The binder covers a largely helical surface of a bacterial YafQ family toxin, part of a type II toxin-antitoxin system. On this surface, hydrophobic side chains lie between a group of lysines and a run of glutamates.

The target's sequence is: MLKPEFTGQFKKDYKRAVKRGCKPEKLEEVITLLCEEKPLPEKFRDHQLQNSRNYKGMRECHIEPDWLLIYRIEAERLVLELIRTGTHSDLF

The binder is a nanobody, which starts as: QVQLQESGGGLVQAGGSLRLSCAASGSFTENSAVTWYRQAPGKQREWVATMGTYIEPFYASSVEGRFTLSRDNAKNTVYLQMNSLKPEDTAVYYCNLEQGGRDYWGQGTQVTVSS

Backbone model:
Amino acid sequence: MLKPEFTGQFKKDYKRAVKRGCKPEKLEEVITLLCEEKPLPEKFRDHQLQNSRNYKGMRECHIEPDWLLIYRIEAERLVLELIRTGTHSDLF
Amino acid sequence: QVQLQESGGGLVQAGGSLRLSCAASGSFTENSAVTWYRQAPGKQREWVATMGTYIEPFYASSVEGRFTLSRDNAKNTVYLQMNSLKPEDTAVYYCNLEQGGRDYWGQGTQVTVSS
């Protein structure tokens, strides 16, 4: 089971998302699956970010169609690192 | 069906402390989230603080450093410790539980901070 770690920027992103009306339960659902190392259902559109300069080696999923999560798994440390969250225009 | 009951509100002088409780009638699910809101007379409901199972507590800027959110899963209860209270904190405080794709709300508990 992975241990979640939250970056400072993720915390700022998340406060912004909640103020906009994003539902914390939806994020909790995705974090639960990732920490338990379960496959994300297809609706979350989980994929590796390939040619991203800012997010090289990281993964992206869609908590909702217009709510993204950018994360990285550090397998040697058993860590789920939560990097960014928000809309596409917030993050790209 | 989950029912929530807030308690711990009351009258306190500025600078004082209160601890609010939100007791659920059933267990919290693994991917649940609990949020406190407050509403002063004539104002819109304001977000105060949120936590989940994995999401660490985070707070509105107006209360950060003064309020602490915690959870006791064995008692199906969430607590809001409110320190250094100000008259501006006077409001009805509501607990919200999100789980299973549903919202559950308590009836609210009154907090009154006198100067």
């Amino acid at each position: 089971m992975l241990k979640p770690e939250f970056t400072g920027q993720f915390k700022k992103d998340y406060k912004r998302a909640v103020k906009r009306g994003c539902k914390p339960e939806k994020l909790e659902e995705v974090i639960t699956l990732l920490c338990e190392e379960k496959p994300l259902p297809e609706k979350f559109r989980d994929h590796q970010l390939q040619n991203s300069r800012n997010y090289k080696g990281m993964r992206e999923c869609h908590i909702e169609p217009d709510w993204l999560l950018i994360y990285r798994i550090e397998a040697e440390r058993l860590v789920l690192e939560l990097i960014r969250t928000g809309t596409h225009s917030d993050l790209f | 069906q989950v029912q929530l009951q807030e308690s711990g509100g009351g009258l306190v002088q500025a600078g004082g402390s209160l601890r609010l409780s939100c007791a659920a009638s059933g267990s919290f699910t693994e991917n649940s989230a609990v949020t406190w809101y407050r509403q002063a007379p004539g104002k819109q409901r304001e977000w105060v603080a949120t936590m989940g199972t994995y999401i660490e507590p985070f707070y509105a800027s107006s209360v950060e450093g003064r309020f602490t959110l915690s959870r006791d899963n064995a008692k199906n209860t969430v607590y809001l410790q409110m320190n250094s209270l100000k008259p501006e904190d006077t409001a009805v405080y509501y607990c919200n539980l999100e789980q299973g794709g549903r919202d559950y709300w308590g009836q609210g508990t009154q907090v009154t901070v006198s100067s």

Numbering runs sequentially along each chain and follows no antibody scheme. Every structure and every effect on binding here is computed, not measured. Each step is compared with the baseline, the best design so far.

What happens when the binder changes E to G at position 30, E to D at position 56 and R to K at position 102? Predicted binding is about the same, so the baseline stands. In CDR1, glycine gives up most contact with target T32 but removes a negative charge near target E36. In CDR2, the shorter aspartate loses a salt bridge to target K11, while position 102 in CDR3 still only grazes target E25. Gains and losses may cancel.

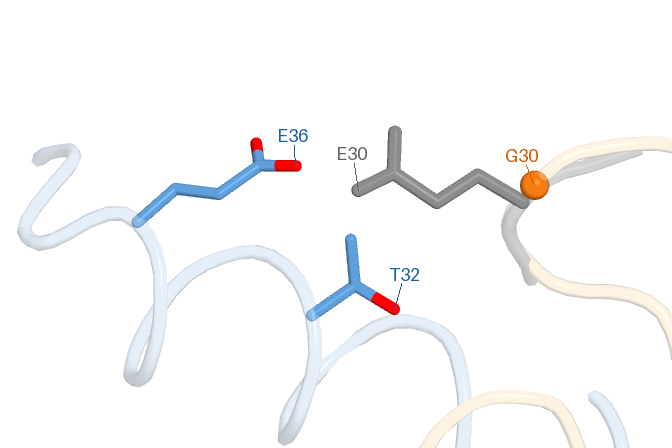
E to G at position 30 is shown with the old side chain gray, the new residue orange and target T32 and E36 blue. In every panel, a dashed line is a polar contact in that particular model; the text goes by what most predictions agree on, which may be fewer bonds.

What about N to H at position 31, G to N at position 52 and I to L at position 55? Predicted binding is weaker. In the baseline, binder N31 rests against target E28 and E29, binder G52 skims E28, and binder I55 meets target Y14, L27 and E28. The variant cannot be placed reliably, and no single mutation can be blamed.

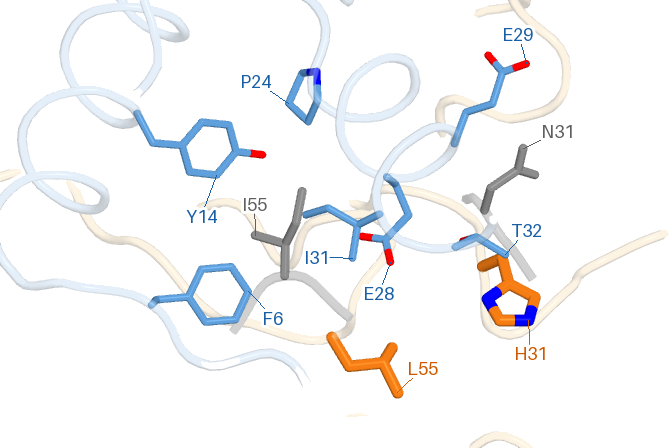
I to L at position 55 and N to H at position 31 are overlaid on the earlier pose, near target Y14, E28 and E29.

How does the binder fare with T to G at position 53, I to V at position 55 and D to G at position 103? The trio weakens predicted binding and leaves the pose uncertain. All three side chains shrink, and glycine cannot keep the salt bridge from binder D103 to target K23, though each mutation's share is unknown.

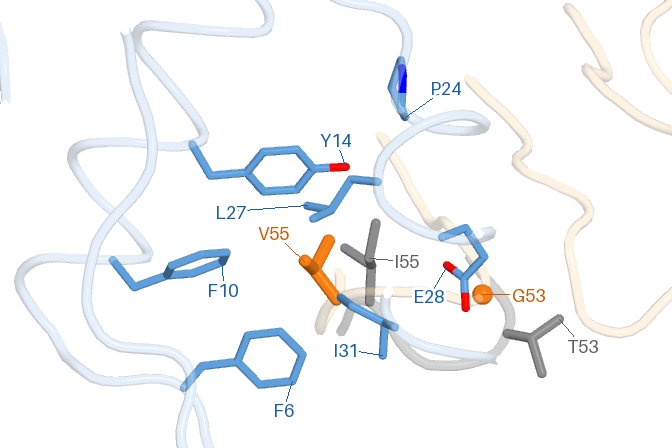
I to V at position 55 and T to G at position 53 appear on the earlier pose, with target Y14, L27 and E28.

What does T to V at position 53 do alone? Predicted binding is weaker, with no dependable pose. Binder T53 hydrogen-bonds to target E28 through its backbone, which valine could also do. Since the two residues are similar in size, the lost hydroxyl may matter, perhaps in shaping CDR2.

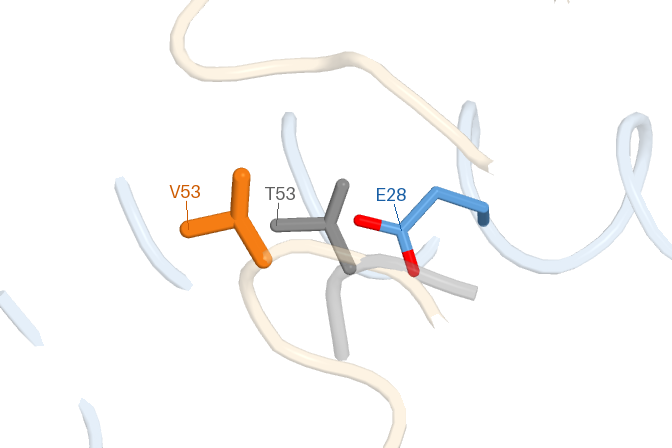
T to V at position 53 is shown beside target E28.

Does S to K at position 32 make a difference? It makes predicted binding weaker. Binder S32, in CDR1, only brushes target E28. Lysine might seem a natural partner for that acid, but the variant has no clear placement, and the contacts do not explain the loss.

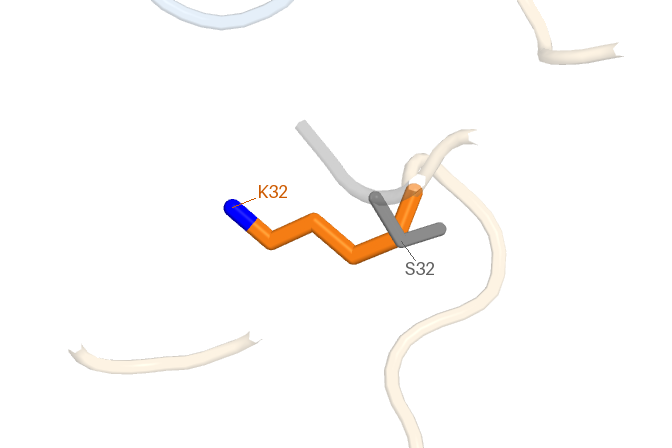
S to K at position 32 is shown, with no target residue near enough to draw.

What follows from A to D at position 33? Weaker binding is predicted, and the pose is unsettled. The methyl group of binder A33 lies against target P24. Aspartate probably suits this nonpolar contact poorly, and it brings negative charge toward target E25 and E28.

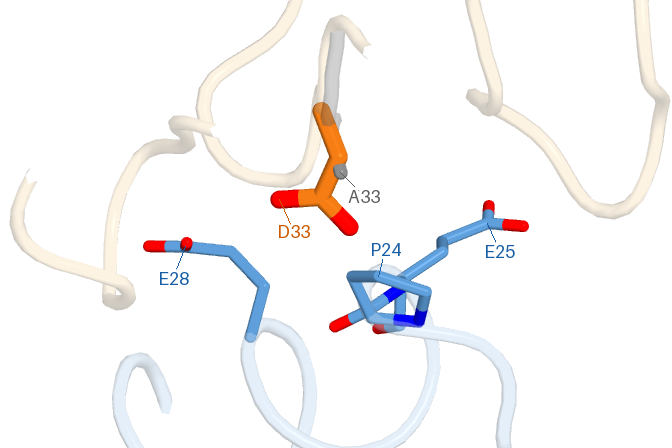
A to D at position 33 is laid onto the earlier pose beside target P24, E25 and E28.

What is the effect of F to W at position 58? Predicted binding weakens. Binder F58, in CDR2, leans on target Y14 and K15. Tryptophan's larger double ring may not fit there, although without a trustworthy pose that remains an inference.

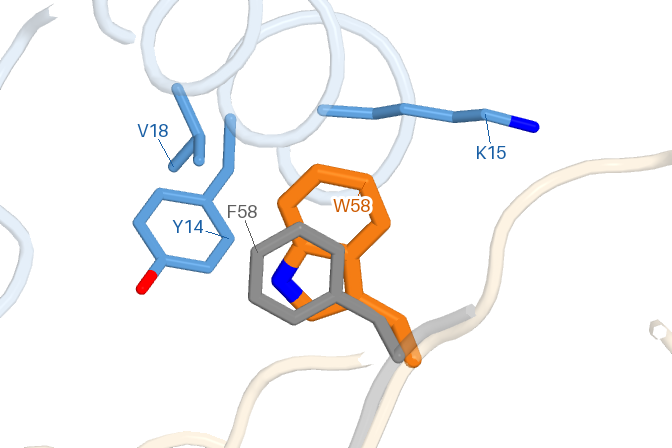
F to W at position 58 is shown with target Y14, K15 and V18.

And the effect of F to I at position 58? Predicted binding is stronger, and this design becomes the baseline. Isoleucine keeps the contacts with target Y14 and K15, while binder I55 gains one with target F6. The site apparently needs no aromatic ring, and a compact hydrophobic side chain may let the loop settle better.

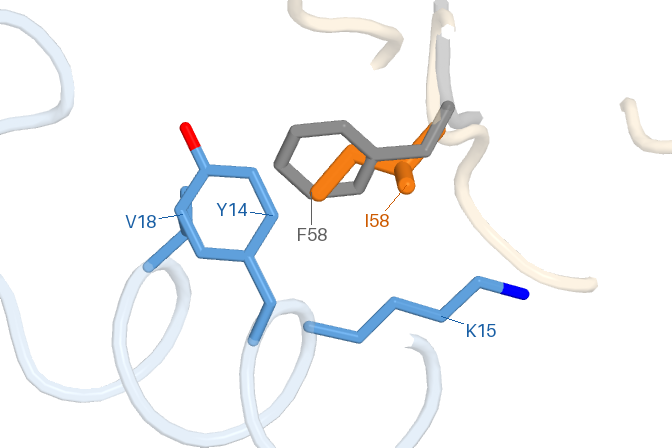
F to I at position 58 is shown with target Y14, K15 and V18.

Where does G to D at position 52 lead? It leads to much weaker predicted binding, with no reliable placement. Binder G52 sits just within reach of target E28, so aspartate would probably set one negative charge against another.

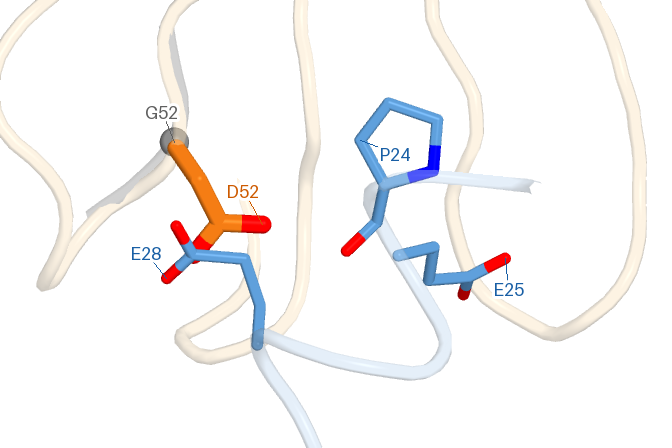
G to D at position 52 is overlaid on the earlier pose near target P24, E25 and E28.

What comes of G to W at position 100, in CDR3? Predicted binding is weaker. The backbone hydrogen bond to target E25 survives, and binder N31 gains a hydrogen bond to the same residue. Binder E98 even trades its unfavorable approach to E25 for a salt bridge with target K23. These contacts look helpful and do not account for the result.

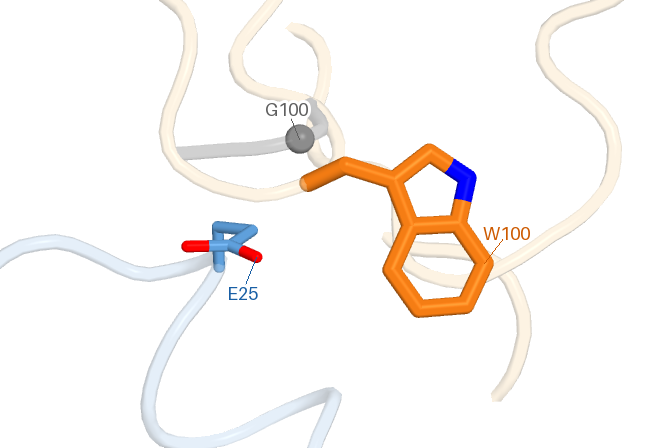
G to W at position 100 is shown next to target E25.

How does Y to N at position 54 turn out? Binding is predicted to be far weaker, and the pose becomes uncertain. Binder Y54, in CDR2, spreads across target P4, I31, T32 and C35. A small polar asparagine probably cannot cover that mostly nonpolar patch.

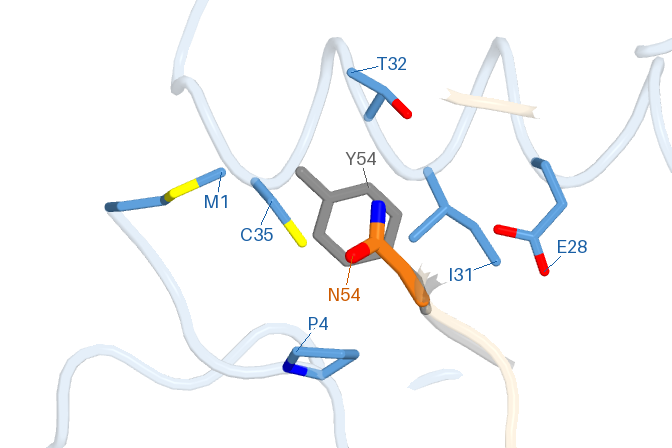
Y to N at position 54 appears on the earlier pose with target P4, I31, T32 and C35.

What if the binder takes T to F at position 35, G to F at position 52 and D to N at position 103? Predicted binding is much weaker. Two large rings replace residues that hardly reach target P24 and E28, respectively, and the charge that pairs with target K23 disappears. No dependable pose emerges, and this step cannot separate the three effects.

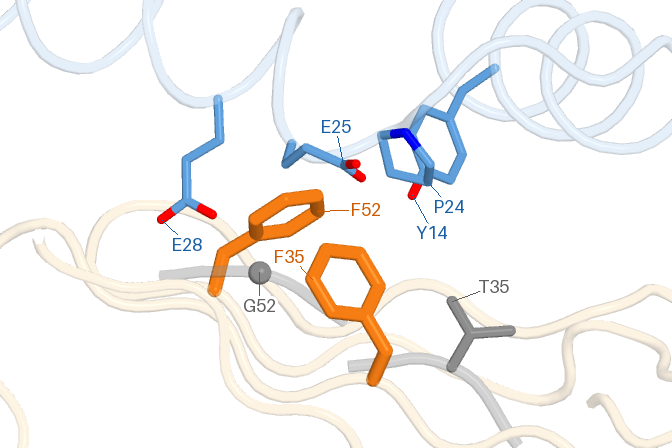
G to F at position 52 and T to F at position 35 are shown with target Y14, P24, E25 and E28.

What results from T to S at position 53, G to I at position 101 and R to K at position 102? Together they make predicted binding far weaker, leaving the placement unclear. The backbones of binder T53 and G101 hydrogen-bond to target E28 and E25, respectively. Replacing flexible glycine with a branched residue could disturb the latter bond, but that mutation is not tested alone.

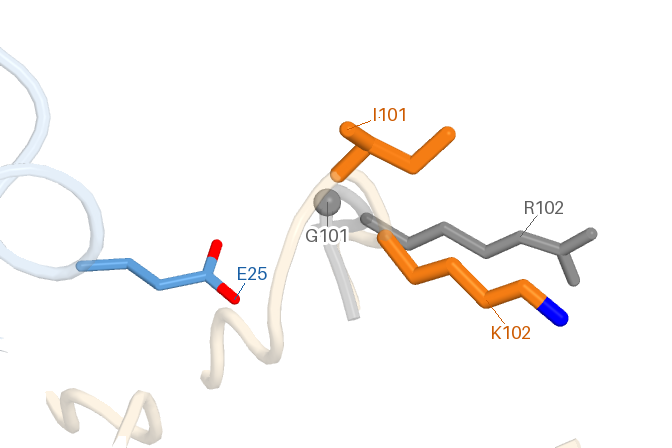
G to I at position 101 and R to K at position 102 are laid onto the earlier pose near target E25.

How does I to E at position 58 compare with the baseline? Its predicted binding is far weaker, and its pose is doubtful. Although target K11 and K15 offer positive charge nearby, glutamate probably cannot replace isoleucine's nonpolar contact with target Y14 and the stem of K15.

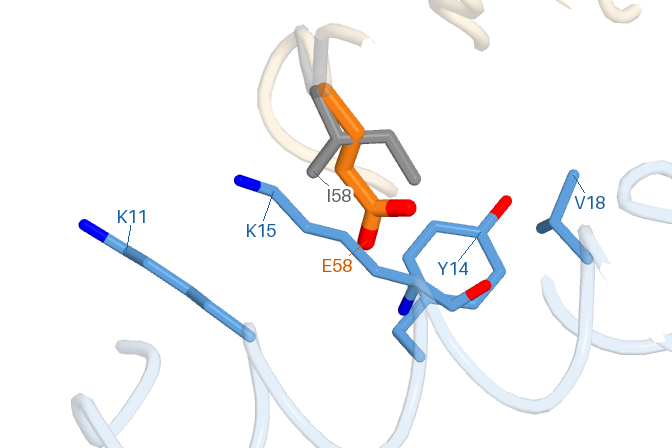
I to E at position 58 is overlaid on the earlier pose with target K11, Y14, K15 and V18.

What does I to M at position 55 bring? Predicted binding is essentially unchanged, and the baseline keeps isoleucine. Methionine retains contact with target F6, Y14, L27, E28 and I31 and also reaches F10. Binder I58 picks up target V18, and binder E98 pairs with target K23, so added contacts do not guarantee a stronger prediction.

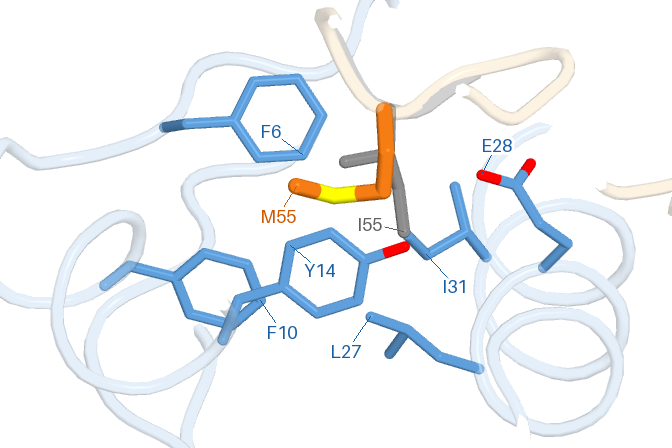
I to M at position 55 is shown among target F6, F10, Y14, L27, E28 and I31.

What happens with I to P at position 58? Much weaker binding is predicted, with no secure pose. Proline constrains the backbone and lacks an amide hydrogen, so it may distort the segment facing target Y14 and K15.

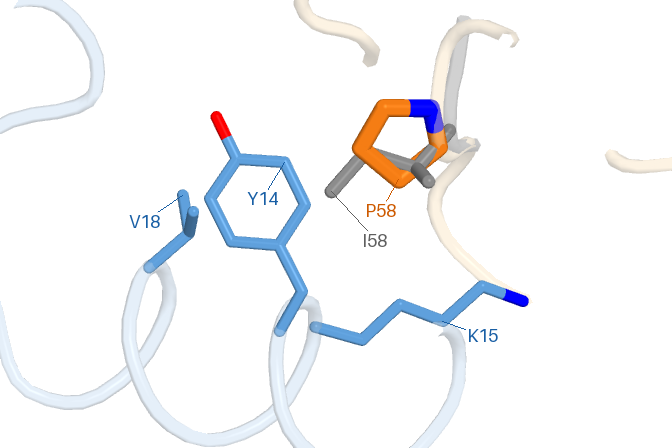
I to P at position 58 appears on the earlier pose beside target Y14, K15 and V18.

What does G to F at position 52 do alone? It makes predicted binding stronger and joins I58 in the baseline. Where glycine offered almost no contact, the ring meets target Y14, P24 and E28, probably filling space that suits a nonpolar group better than an acid. The pose shifts: binder T50 leaves target P24 to hydrogen-bond with Y14, binder W47 exchanges target K19 for Y14, and binder Q44 hydrogen-bonds to K19. The earlier loss with this mutation therefore depended on its companions.

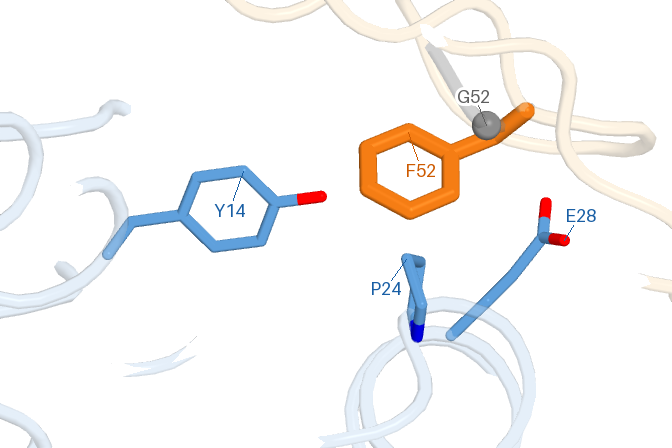
G to F at position 52 is shown with target Y14, P24 and E28.

What about T to F at position 35, I to L at position 55 and E to Y at position 98? Predicted binding is far stronger, and all three are carried forward. In another shifted pose, binder F35 covers target P24, E25 and E28, where threonine scarcely reached P24. Position 55 moves from target E28 and I31 to the strand residues P4, E5, F6 and L82. Position 98 gives up target P24 and the salt bridge it had by now formed with K23, and its tyrosine lies against E25.

Elsewhere, binder A33 moves from target P24 to E28, binder T53 adds a hydrogen bond to E28, and binder Y54 reaches target M1. Binder F52 loses target P24, and binder Q44 loses its bond to target K19. Broader nonpolar contact may explain the gain, but no single mutation can take the credit.

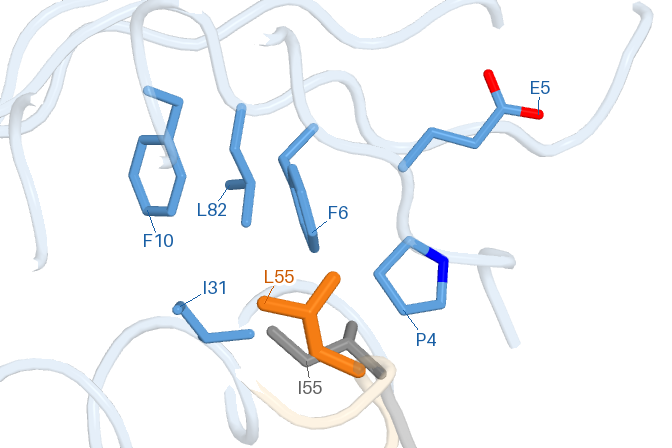
I to L at position 55 is shown with the old binder laid onto the new pose, near target P4, E5, F6 and L82.

This is the best design overall, with a confidently modelled interface and far stronger predicted binding than the start: QVQLQESGGGLVQAGGSLRLSCAASGSFTENSAVFWYRQAPGKQREWVATMFTYLEPIYASSVEGRFTLSRDNAKNTVYLQMNSLKPEDTAVYYCNLYQGGRDYWGQGTQVTVSS

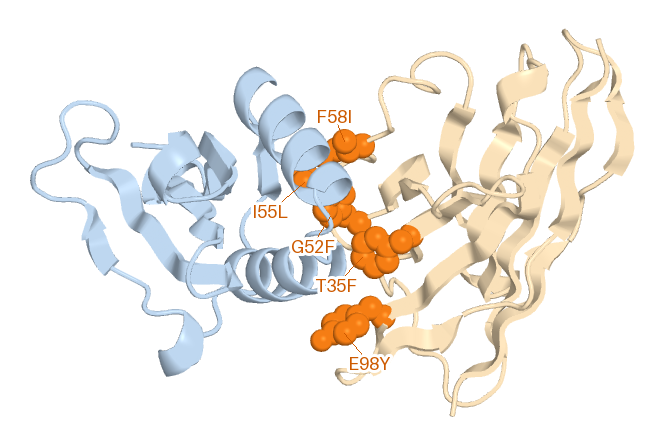
The whole final complex shows the target in pale blue and the binder in pale orange, with side chains that differ from the start as orange spheres.

Against this target, the predictions favor a hydrophobic CDR2. Binder position 52 suits an aromatic ring against target Y14, and position 54 a tyrosine that spans target M1, P4, T32 and C35 and hydrogen-bonds to E36. Position 55 takes a nonpolar chain near target F6, with the choice depending on the other mutations, and position 58 does best with compact isoleucine against target F6, Y14 and K15. Threonine is preferred at position 53, bonded to target E28.

Around that core, binder F35 and Y98, favored together with L55, cover the target helix around P24 and E25. Binder W47 and T50 engage target Y14, while binder S61 hydrogen-bonds to target K15 and binder E64 pairs with target K11 and K15.

The predictions disfavor acids at binder positions 33, 52 and 58, lysine at 32, valine at 53, asparagine at 54, tryptophan at 58 or 100, and proline at 58. They also caution against discarding a mutation because of its company, since binder F35, F52 and L55 each first appear in a combination with weaker predicted binding.